# Nanobody mutations at a helix-and-loop surface of a DUF86 domain-containing protein

The nanobody covered a patch of a DUF86 domain-containing protein formed by helices and a connecting loop. Nonpolar residues lay at its centre, bordered by charged, mostly acidic side chains. All structures and changes in binding described here were computed rather than measured.

Target sequence: MERTLMNVIQSCVDLAQHVRASEGLSPSGMSKEEIEALANAGIISEETEDRIAEAVGFRNVLAHRYGDIDHDVVYGVLQENLHWFDRFQREVAQWF

Starting nanobody: AVQLQASGGGFVQPGGSLRLSCAASGFTFSLTAMGWFRQAPGKEREFVSAINYNGSSTYYADSVKGRFTISRDNSKNTVYLQMNSLRAEDTATYYCAATWDKDVDDPSNYQYWGQGTQVTVSS

The predicted pose of the binder on its target:
């Protein structure tokens, strides 16, 4: 469950990095900034940006955790964001 | 954009009561634990109270147990702090914050912070 969520989030970040590089946009040192750059360029909607950025923030906490995160919370984040991961990919594809 | 809007502070005499509210938007409120912290001028921010994502667990600093009650309403994206039997030492700016972490009493675990509401308890 946790591995699947992290893999999907990383795929969105990787796609954003590819799109940013192909468009000549300013480089970013953080995954959240990469998603923001796509929204600033009009490639994804503000709503999609907000939801993917929340997911990226969660992945960063999960990856660097010093305490426990409830498995029900991890499952809930995955379920809430499945739609948004799909929508992110579709919005990027429509721009190309 | 994430917003945590704290309200309900004010001036009150010792022994009085206040109810703080914190309205949340821009993140999935029902999947986070919510905490209240306070900071008086020149002092470090300290833990007051927290409530887990579904409200089944509540936590209180020893200094407020029996006087303060935390609650949440996930349908309104709001967390509350009922403060009774207020004392001068409760004077501080009260901040609400959100975390995914089970370890709720450490402010470094909190991802989102409100701008705070002032509580002043004075004779």
């Amino acid at each position: 469950m946790e591995r699947t969520l992290m893999n999907v989030i990383q795929s969105c970040v990787d796609l954003a990095q590819h799109v940013r590089a192909s468009e000549g946009l300013s480089p970013s040192g953080m995954s959240k900034e990469e998603i923001e750059a796509l929204a600033n360029a009009g490639i994804i909607s503000e709503e999609t940006e907000d939801r993917i950025a929340e997911a990226v923030g969660f992945r960063n906490v999960l990856a660097h955790r010093y305490g426990d995160i409830d498995h029900d919370v991890v499952y809930g984040v995955l379920q809430e964001n499945l739609h948004w991961f799909d929508r992110f990919q579709r919005e990027v594809a429509q721009w190309f | 954009a994430v917003q945590l809007q704290a309200s309900g502070g004010g001036f009150v005499q010792p022994g009085g009561s206040l109810r703080l509210s914190c309205a949340a938007s821009g993140f999935t409120f029902s999947l986070t634990a919510m905490g209240w912290f306070r900071q008086a001028p020149g002092k470090e921010r300290e833990f007051v109270s927290a409530i887990n994502y579904n409200g089944s667990s509540t936590y209180y600093a020893d200094s407020v147990k029996g006087r303060f009650t935390i609650s949440r309403d996930n349908s309104k994206n709001t967390v509350y702090l009922q403060m009774n039997s207020l004392r001068a030492e409760d004077t501080a700016t009260y901040y609400c914050a959100a975390t995914w972490d089970k370890d709720v009493d450490d402010p470094s675990n909190y991802q989102y912070w409100g701008q705070g509401t002032q509580v002043t308890v004075s004779s």

Numbering is sequential along each chain and follows no antibody scheme. In the starting model, binder CDR1 met target Glu54 through Phe27 and Thr28, and Val73, Gly76 and Val77 through Leu31. CDR2 touched target Val73, while CDR3 reached from Gly57 to Asp70. Each candidate was built from and compared with the reference, the best design at that point.

## Candidate 1: p.Tyr53His

The predicted outcome of p.Tyr53His was a large improvement in target engagement. In CDR2, Tyr53 had rested against target Val73. Histidine kept that contact and added a hydrogen bond to target Asp72, suggesting that the smaller polar ring better suited this acidic border. The mutation was carried forward.

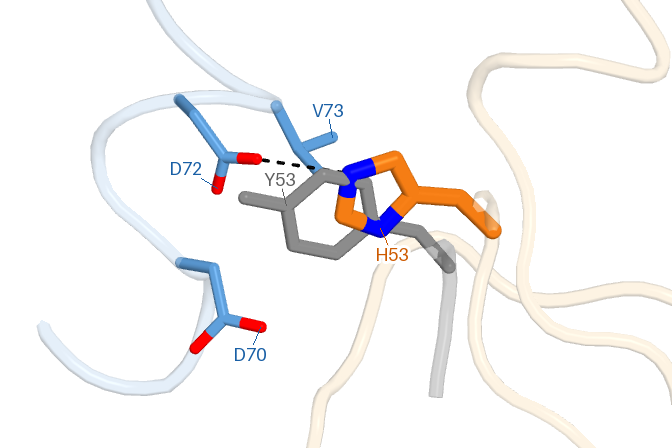
Binder p.Tyr53His beside target Asp70, Asp72 and Val73, with the old side chain gray, the new one orange and target residues blue. Throughout, dashed lines are the polar contacts of just the one model drawn; the text counts only contacts that most of the models share.

## Candidate 2: p.Trp100Tyr

For p.Trp100Tyr, the prediction was much poorer binding. Trp100 in CDR3 had covered target Gly57, Phe58, Val61 and Ile69. Tyrosine retained only Phe58 of these, instead touching Val73 and Val77 and hydrogen bonding to Glu54. The new contacts apparently could not replace the broad indole on this nonpolar surface, and the reference was retained.

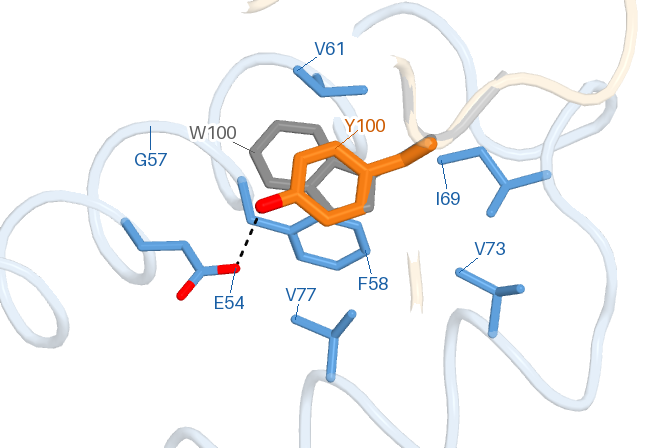
Binder p.Trp100Tyr among target Glu54, Gly57, Phe58, Val61 and Ile69.

## Candidate 3: p.Thr28His and p.Trp100Ile

Against the reference, the variant with p.Thr28His and p.Trp100Ile was predicted to be a far weaker binder. Binder Thr28 had made backbone and side-chain hydrogen bonds to target Glu54, and Trp100 had covered the nonpolar centre. The variant could not be placed reliably, so its contacts and each mutation's share of the loss were unknown. Neither was kept.

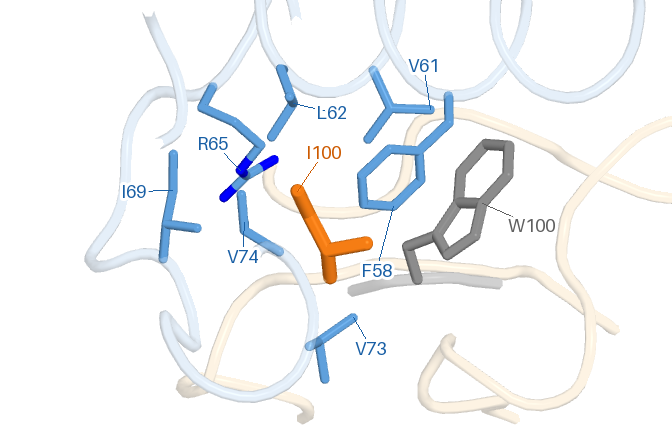
Binder p.Trp100Ile with target Phe58, Val61, Ile69 and Val73.

## Candidate 4: p.Gly26Leu and p.Asn109Asp

Together, p.Gly26Leu and p.Asn109Asp made the modelled interaction much weaker. Binder Gly26 had grazed target Asp50 and Arg51, whereas leucine lay against Glu54. Binder position 109 exchanged a hydrogen bond with target Arg65 for a salt bridge, and binder Phe27 gained contacts with target Asp50, Arg51 and Glu54. These gains did not explain the result. Losing glycine may have strained CDR1, but neither mutation was tested alone, and both were dropped.

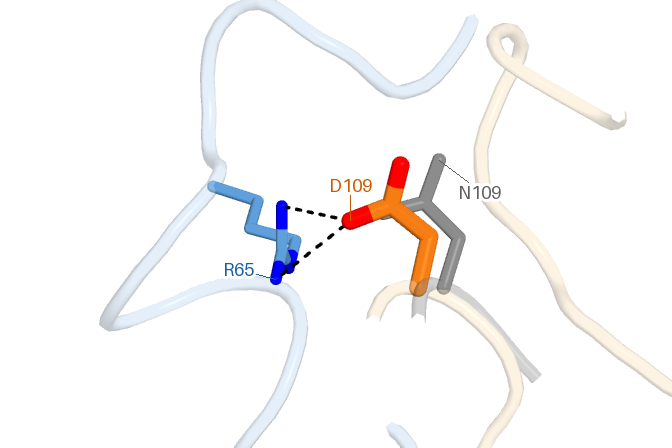
Binder p.Asn109Asp beside target Arg65.

## Candidate 5: p.Thr28Phe and p.Lys102Arg

The variant carrying p.Thr28Phe and p.Lys102Arg was computed to bind far more weakly than the reference. Binder Thr28 had hydrogen bonded to target Glu54, while Lys102 had paired backbones with target Asp68 and touched Asp70. Phenylalanine lacks threonine's hydroxyl, but without a dependable model of the complex the cause remained open. The reference stood.

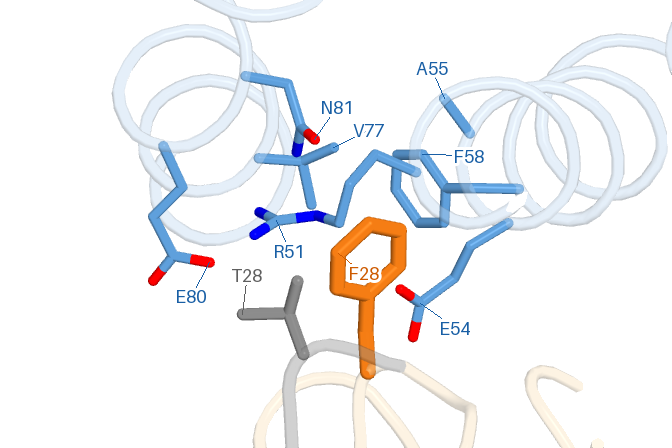
Binder p.Thr28Phe near target Arg51, Glu54 and Glu80.

## Candidate 6: p.Trp100Leu

The predicted outcome of p.Trp100Leu was a large loss of engagement. Binder Trp100 had spanned target Gly57, Phe58, Val61 and Ile69; with leucine, no credible binding arrangement emerged. This single mutation suggested that hydrophobicity alone was insufficient and that the size and flatness of the indole mattered. Tryptophan was retained.

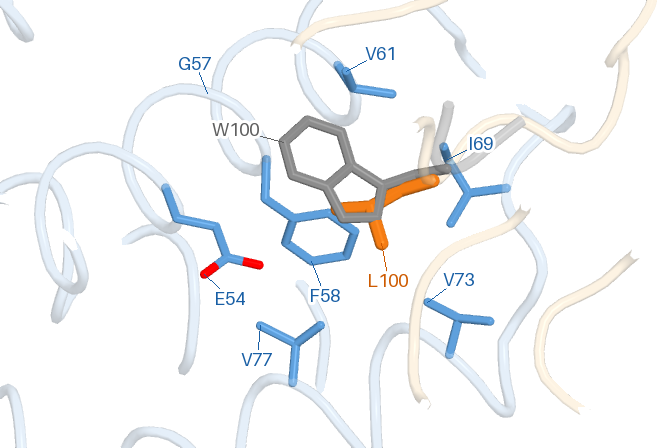
Binder p.Trp100Leu with target Gly57, Phe58, Val61 and Ile69.

## Candidate 7: p.Leu31Lys and p.Asn109Phe

For p.Leu31Lys with p.Asn109Phe, predicted binding was much poorer. Binder Leu31 had sat against target Gly76 and Val77, and Asn109 had hydrogen bonded to target Arg65. The variant's placement was uncertain. A charge on the nonpolar patch or loss of the polar amide could have been responsible, and both mutations were discarded.

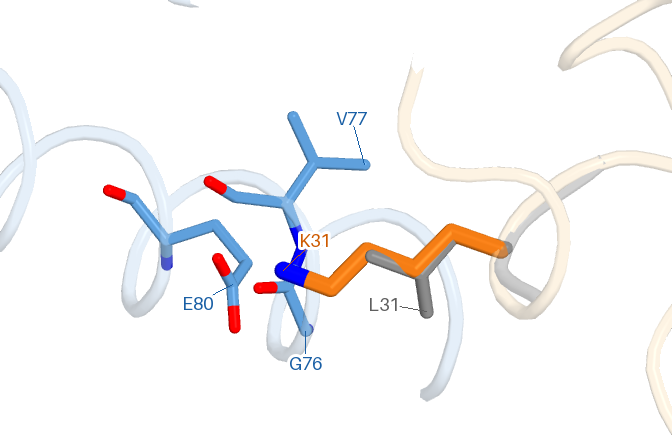
Binder p.Leu31Lys, laid onto the earlier design's pose, with target Gly76, Val77 and Glu80.

## Candidate 8: p.Thr28Val

Compared with the reference, the p.Thr28Val variant was predicted to be the weaker binder. Valine preserved the backbone hydrogen bond to target Glu54 and touched Glu54 and Glu80, and binder Trp100 also gained contact with Glu54. The side-chain hydrogen bond was lost, however. Because valine resembles threonine in shape, the missing hydroxyl was the likely cause, and Thr28 stayed.

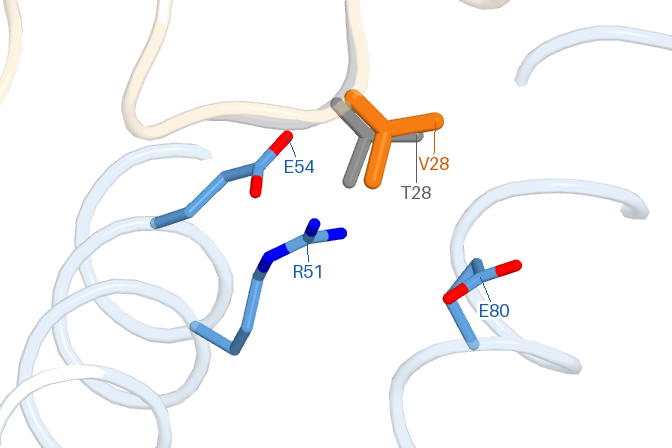
Binder p.Thr28Val beside target Arg51, Glu54 and Glu80.

## Candidate 9: p.Asn54Ser and p.Asp101Leu

Together, p.Asn54Ser and p.Asp101Leu made the modelled interaction stronger. Binder position 54 in CDR2 had no persistent target contact before or after. In CDR3, Asp101 had formed a salt bridge with target Arg65 but also lay against the like-charged Asp68. Leucine nestled among target Val61, Arg65, Asp68 and Ile69.

Relief of repulsion and broader packing plausibly outweighed the lost salt bridge, although the two mutations were not separated. Both entered the reference.

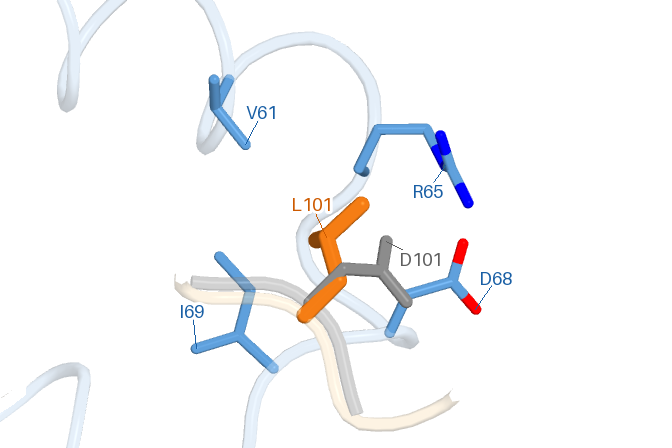
Binder p.Asp101Leu among target Val61, Arg65, Asp68 and Ile69.

## Candidate 10: p.Thr28Lys

The p.Thr28Lys variant was computed to bind about as well as the reference. Lysine kept the backbone hydrogen bond to target Glu54, lost the side-chain one and formed a salt bridge with Glu80. Elsewhere, binder Trp100 gained contacts with target Glu54 and Asp70, and Lys102 bonded to the backbone of target Gly67, while His53 lost its bond to target Asp72. Gains and losses appeared to cancel, and the reference was unchanged.

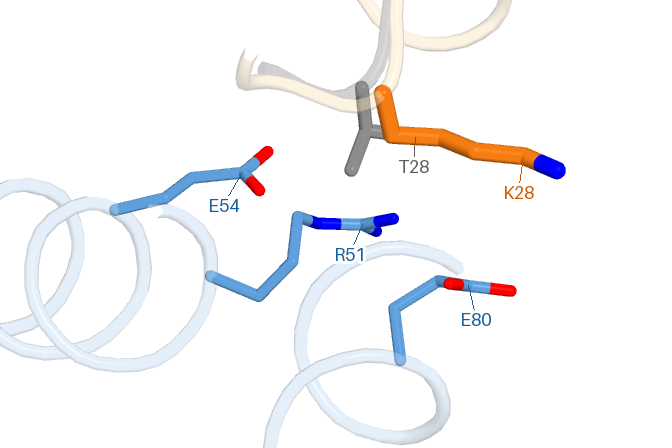
Binder p.Thr28Lys beside target Arg51, Glu54 and Glu80.

## Candidate 11: p.His53Met and p.Trp100Val

The predicted outcome of p.His53Met with p.Trp100Val was a large loss. The mutations removed the imidazole that had bonded to target Asp72 and the indole that had covered Gly57, Phe58 and Val61. No reliable complex was obtained. The loss agreed with earlier Trp100 replacements but could not be assigned to either mutation, and neither was kept.

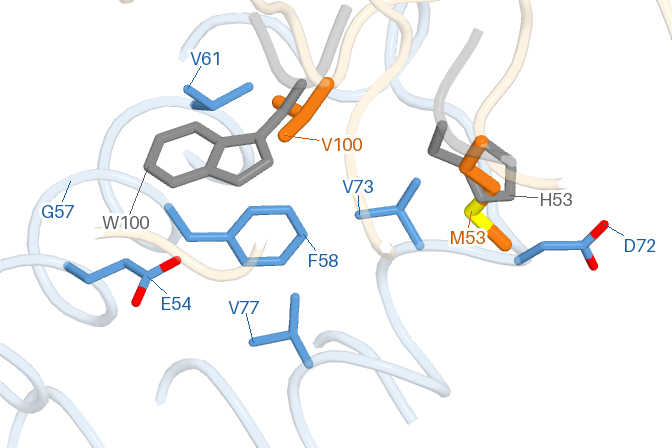
Binder p.Trp100Val and p.His53Met with target Gly57, Phe58, Val61, Asp72 and Val73.

## Candidate 12: p.Leu31Val

For p.Leu31Val, the prediction was poorer binding. Binder Leu31 had contacted target Gly76 and Val77, whereas valine touched Val73 and Val77. The hydrogen bond from binder His53 to target Asp72 also disappeared. The shorter side chain probably fitted this helix less well, and leucine was retained.

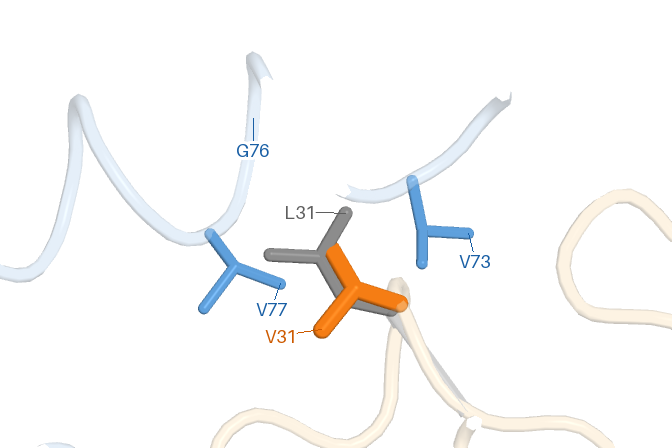
Binder p.Leu31Val against target Val73, Gly76 and Val77.

## Candidate 13: p.Thr28His

Against the reference, the p.Thr28His variant was predicted to be the weaker binder. Like threonine, histidine made backbone and side-chain hydrogen bonds to target Glu54. It also bonded to Glu80 and lay against Arg51, so the contacts did not account for the decline. The mutation was not adopted.

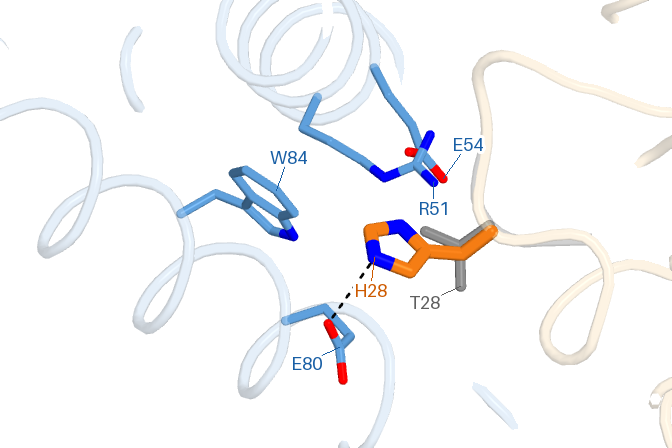
Binder p.Thr28His among target Arg51, Glu54, Glu80 and Trp84.

## Candidate 14: p.Phe27Tyr and p.Trp100Arg

Combining p.Phe27Tyr and p.Trp100Arg made the modelled interaction much weaker. Binder Phe27 had rested on target Glu54, but tyrosine only brushed Arg51 and Glu54. Binder Arg100 kept contact with target Phe58, lost Gly57 and Val61, and formed a salt bridge with Glu54. That glutamate gained a hydrogen bond to binder Tyr112 and lost its bonds to Thr28. The rearranged polar contacts seemingly did not compensate for the lost packing, and both mutations were dropped.

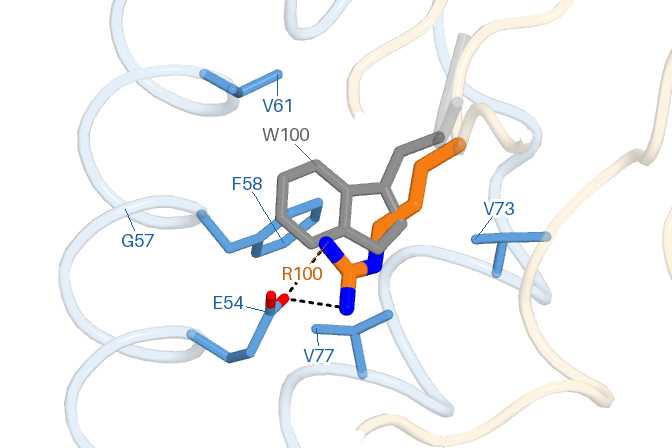
Binder p.Trp100Arg with target Glu54, Gly57, Phe58 and Val61.

## Candidate 15: p.Leu101Pro and p.Tyr112Ile

The variant with p.Leu101Pro and p.Tyr112Ile was computed to bind far more weakly. Binder Leu101 had contacted target Val61, Arg65, Asp68 and Ile69, while Tyr112 had only skimmed target Glu54. The variant could not be positioned with confidence. Proline may have distorted CDR3, though a structural role for Tyr112 was also possible. The reference stood.

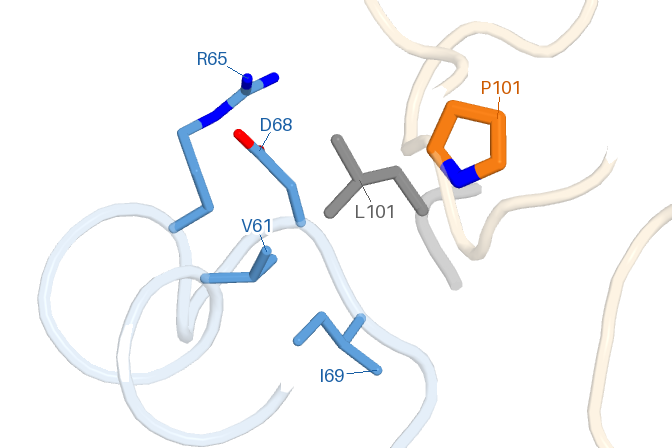
Binder p.Leu101Pro, laid onto the earlier design's pose, with target Val61, Arg65, Asp68 and Ile69.

## Candidate 16: p.Ala33Ser

The predicted outcome of p.Ala33Ser was essentially no change. Neither residue at this CDR1 position made lasting contact with the target, which probably explained why the added hydroxyl mattered little. Alanine was retained.

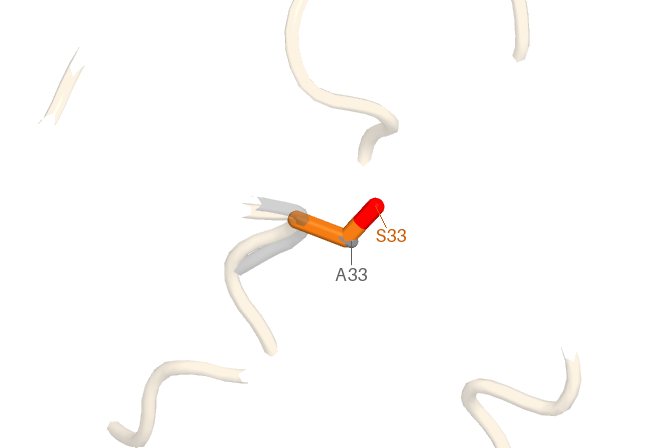
Binder p.Ala33Ser, with no target residue close enough to be drawn.

## Final design and interface preferences

Candidate 9 was the best design overall. It carried p.Tyr53His, p.Asn54Ser and p.Asp101Leu, had a confidently modelled interface, and was predicted to bind far better than the starting nanobody.

Final nanobody: AVQLQASGGGFVQPGGSLRLSCAASGFTFSLTAMGWFRQAPGKEREFVSAINHSGSSTYYADSVKGRFTISRDNSKNTVYLQMNSLRAEDTATYYCAATWLKDVDDPSNYQYWGQGTQVTVSS

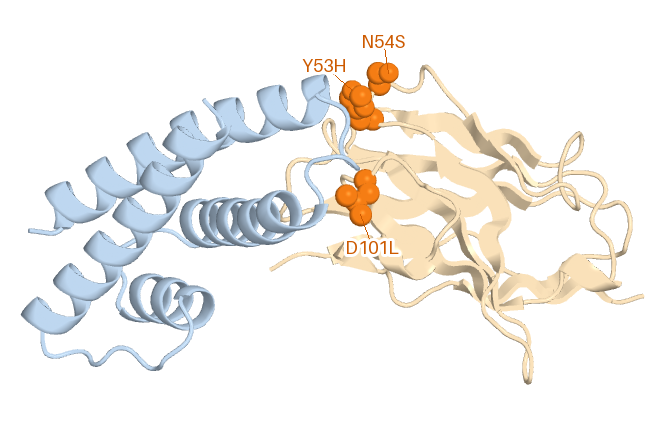
The final complex, with the target pale blue, the binder pale orange and side chains that differ from the start as orange spheres.

The predictions favored nonpolar side chains at the centre: binder Trp100 over target Gly57, Phe58 and Val61, and Leu31 against target Gly76 and Val77. Binder Leu101, introduced alongside Ser54, was preferred to an acid near target Asp68. At the acidic border, they favored compact hydrogen-bonding residues, with binder His53 facing Asp72 and Thr28 facing Glu54. Lysine was tolerated at position 28, whereas valine and histidine fared worse. Binder Lys102 and Asn109 supplied hydrogen bonds to target Asp68 and Arg65, respectively, but were never varied alone.

The predictions argued most strongly against replacing Trp100, and also against shortening Leu31. Lysine at binder position 31 and proline at 101 appeared unfavorable, though only in paired mutations. Additional contacts alone did not ensure better predicted binding.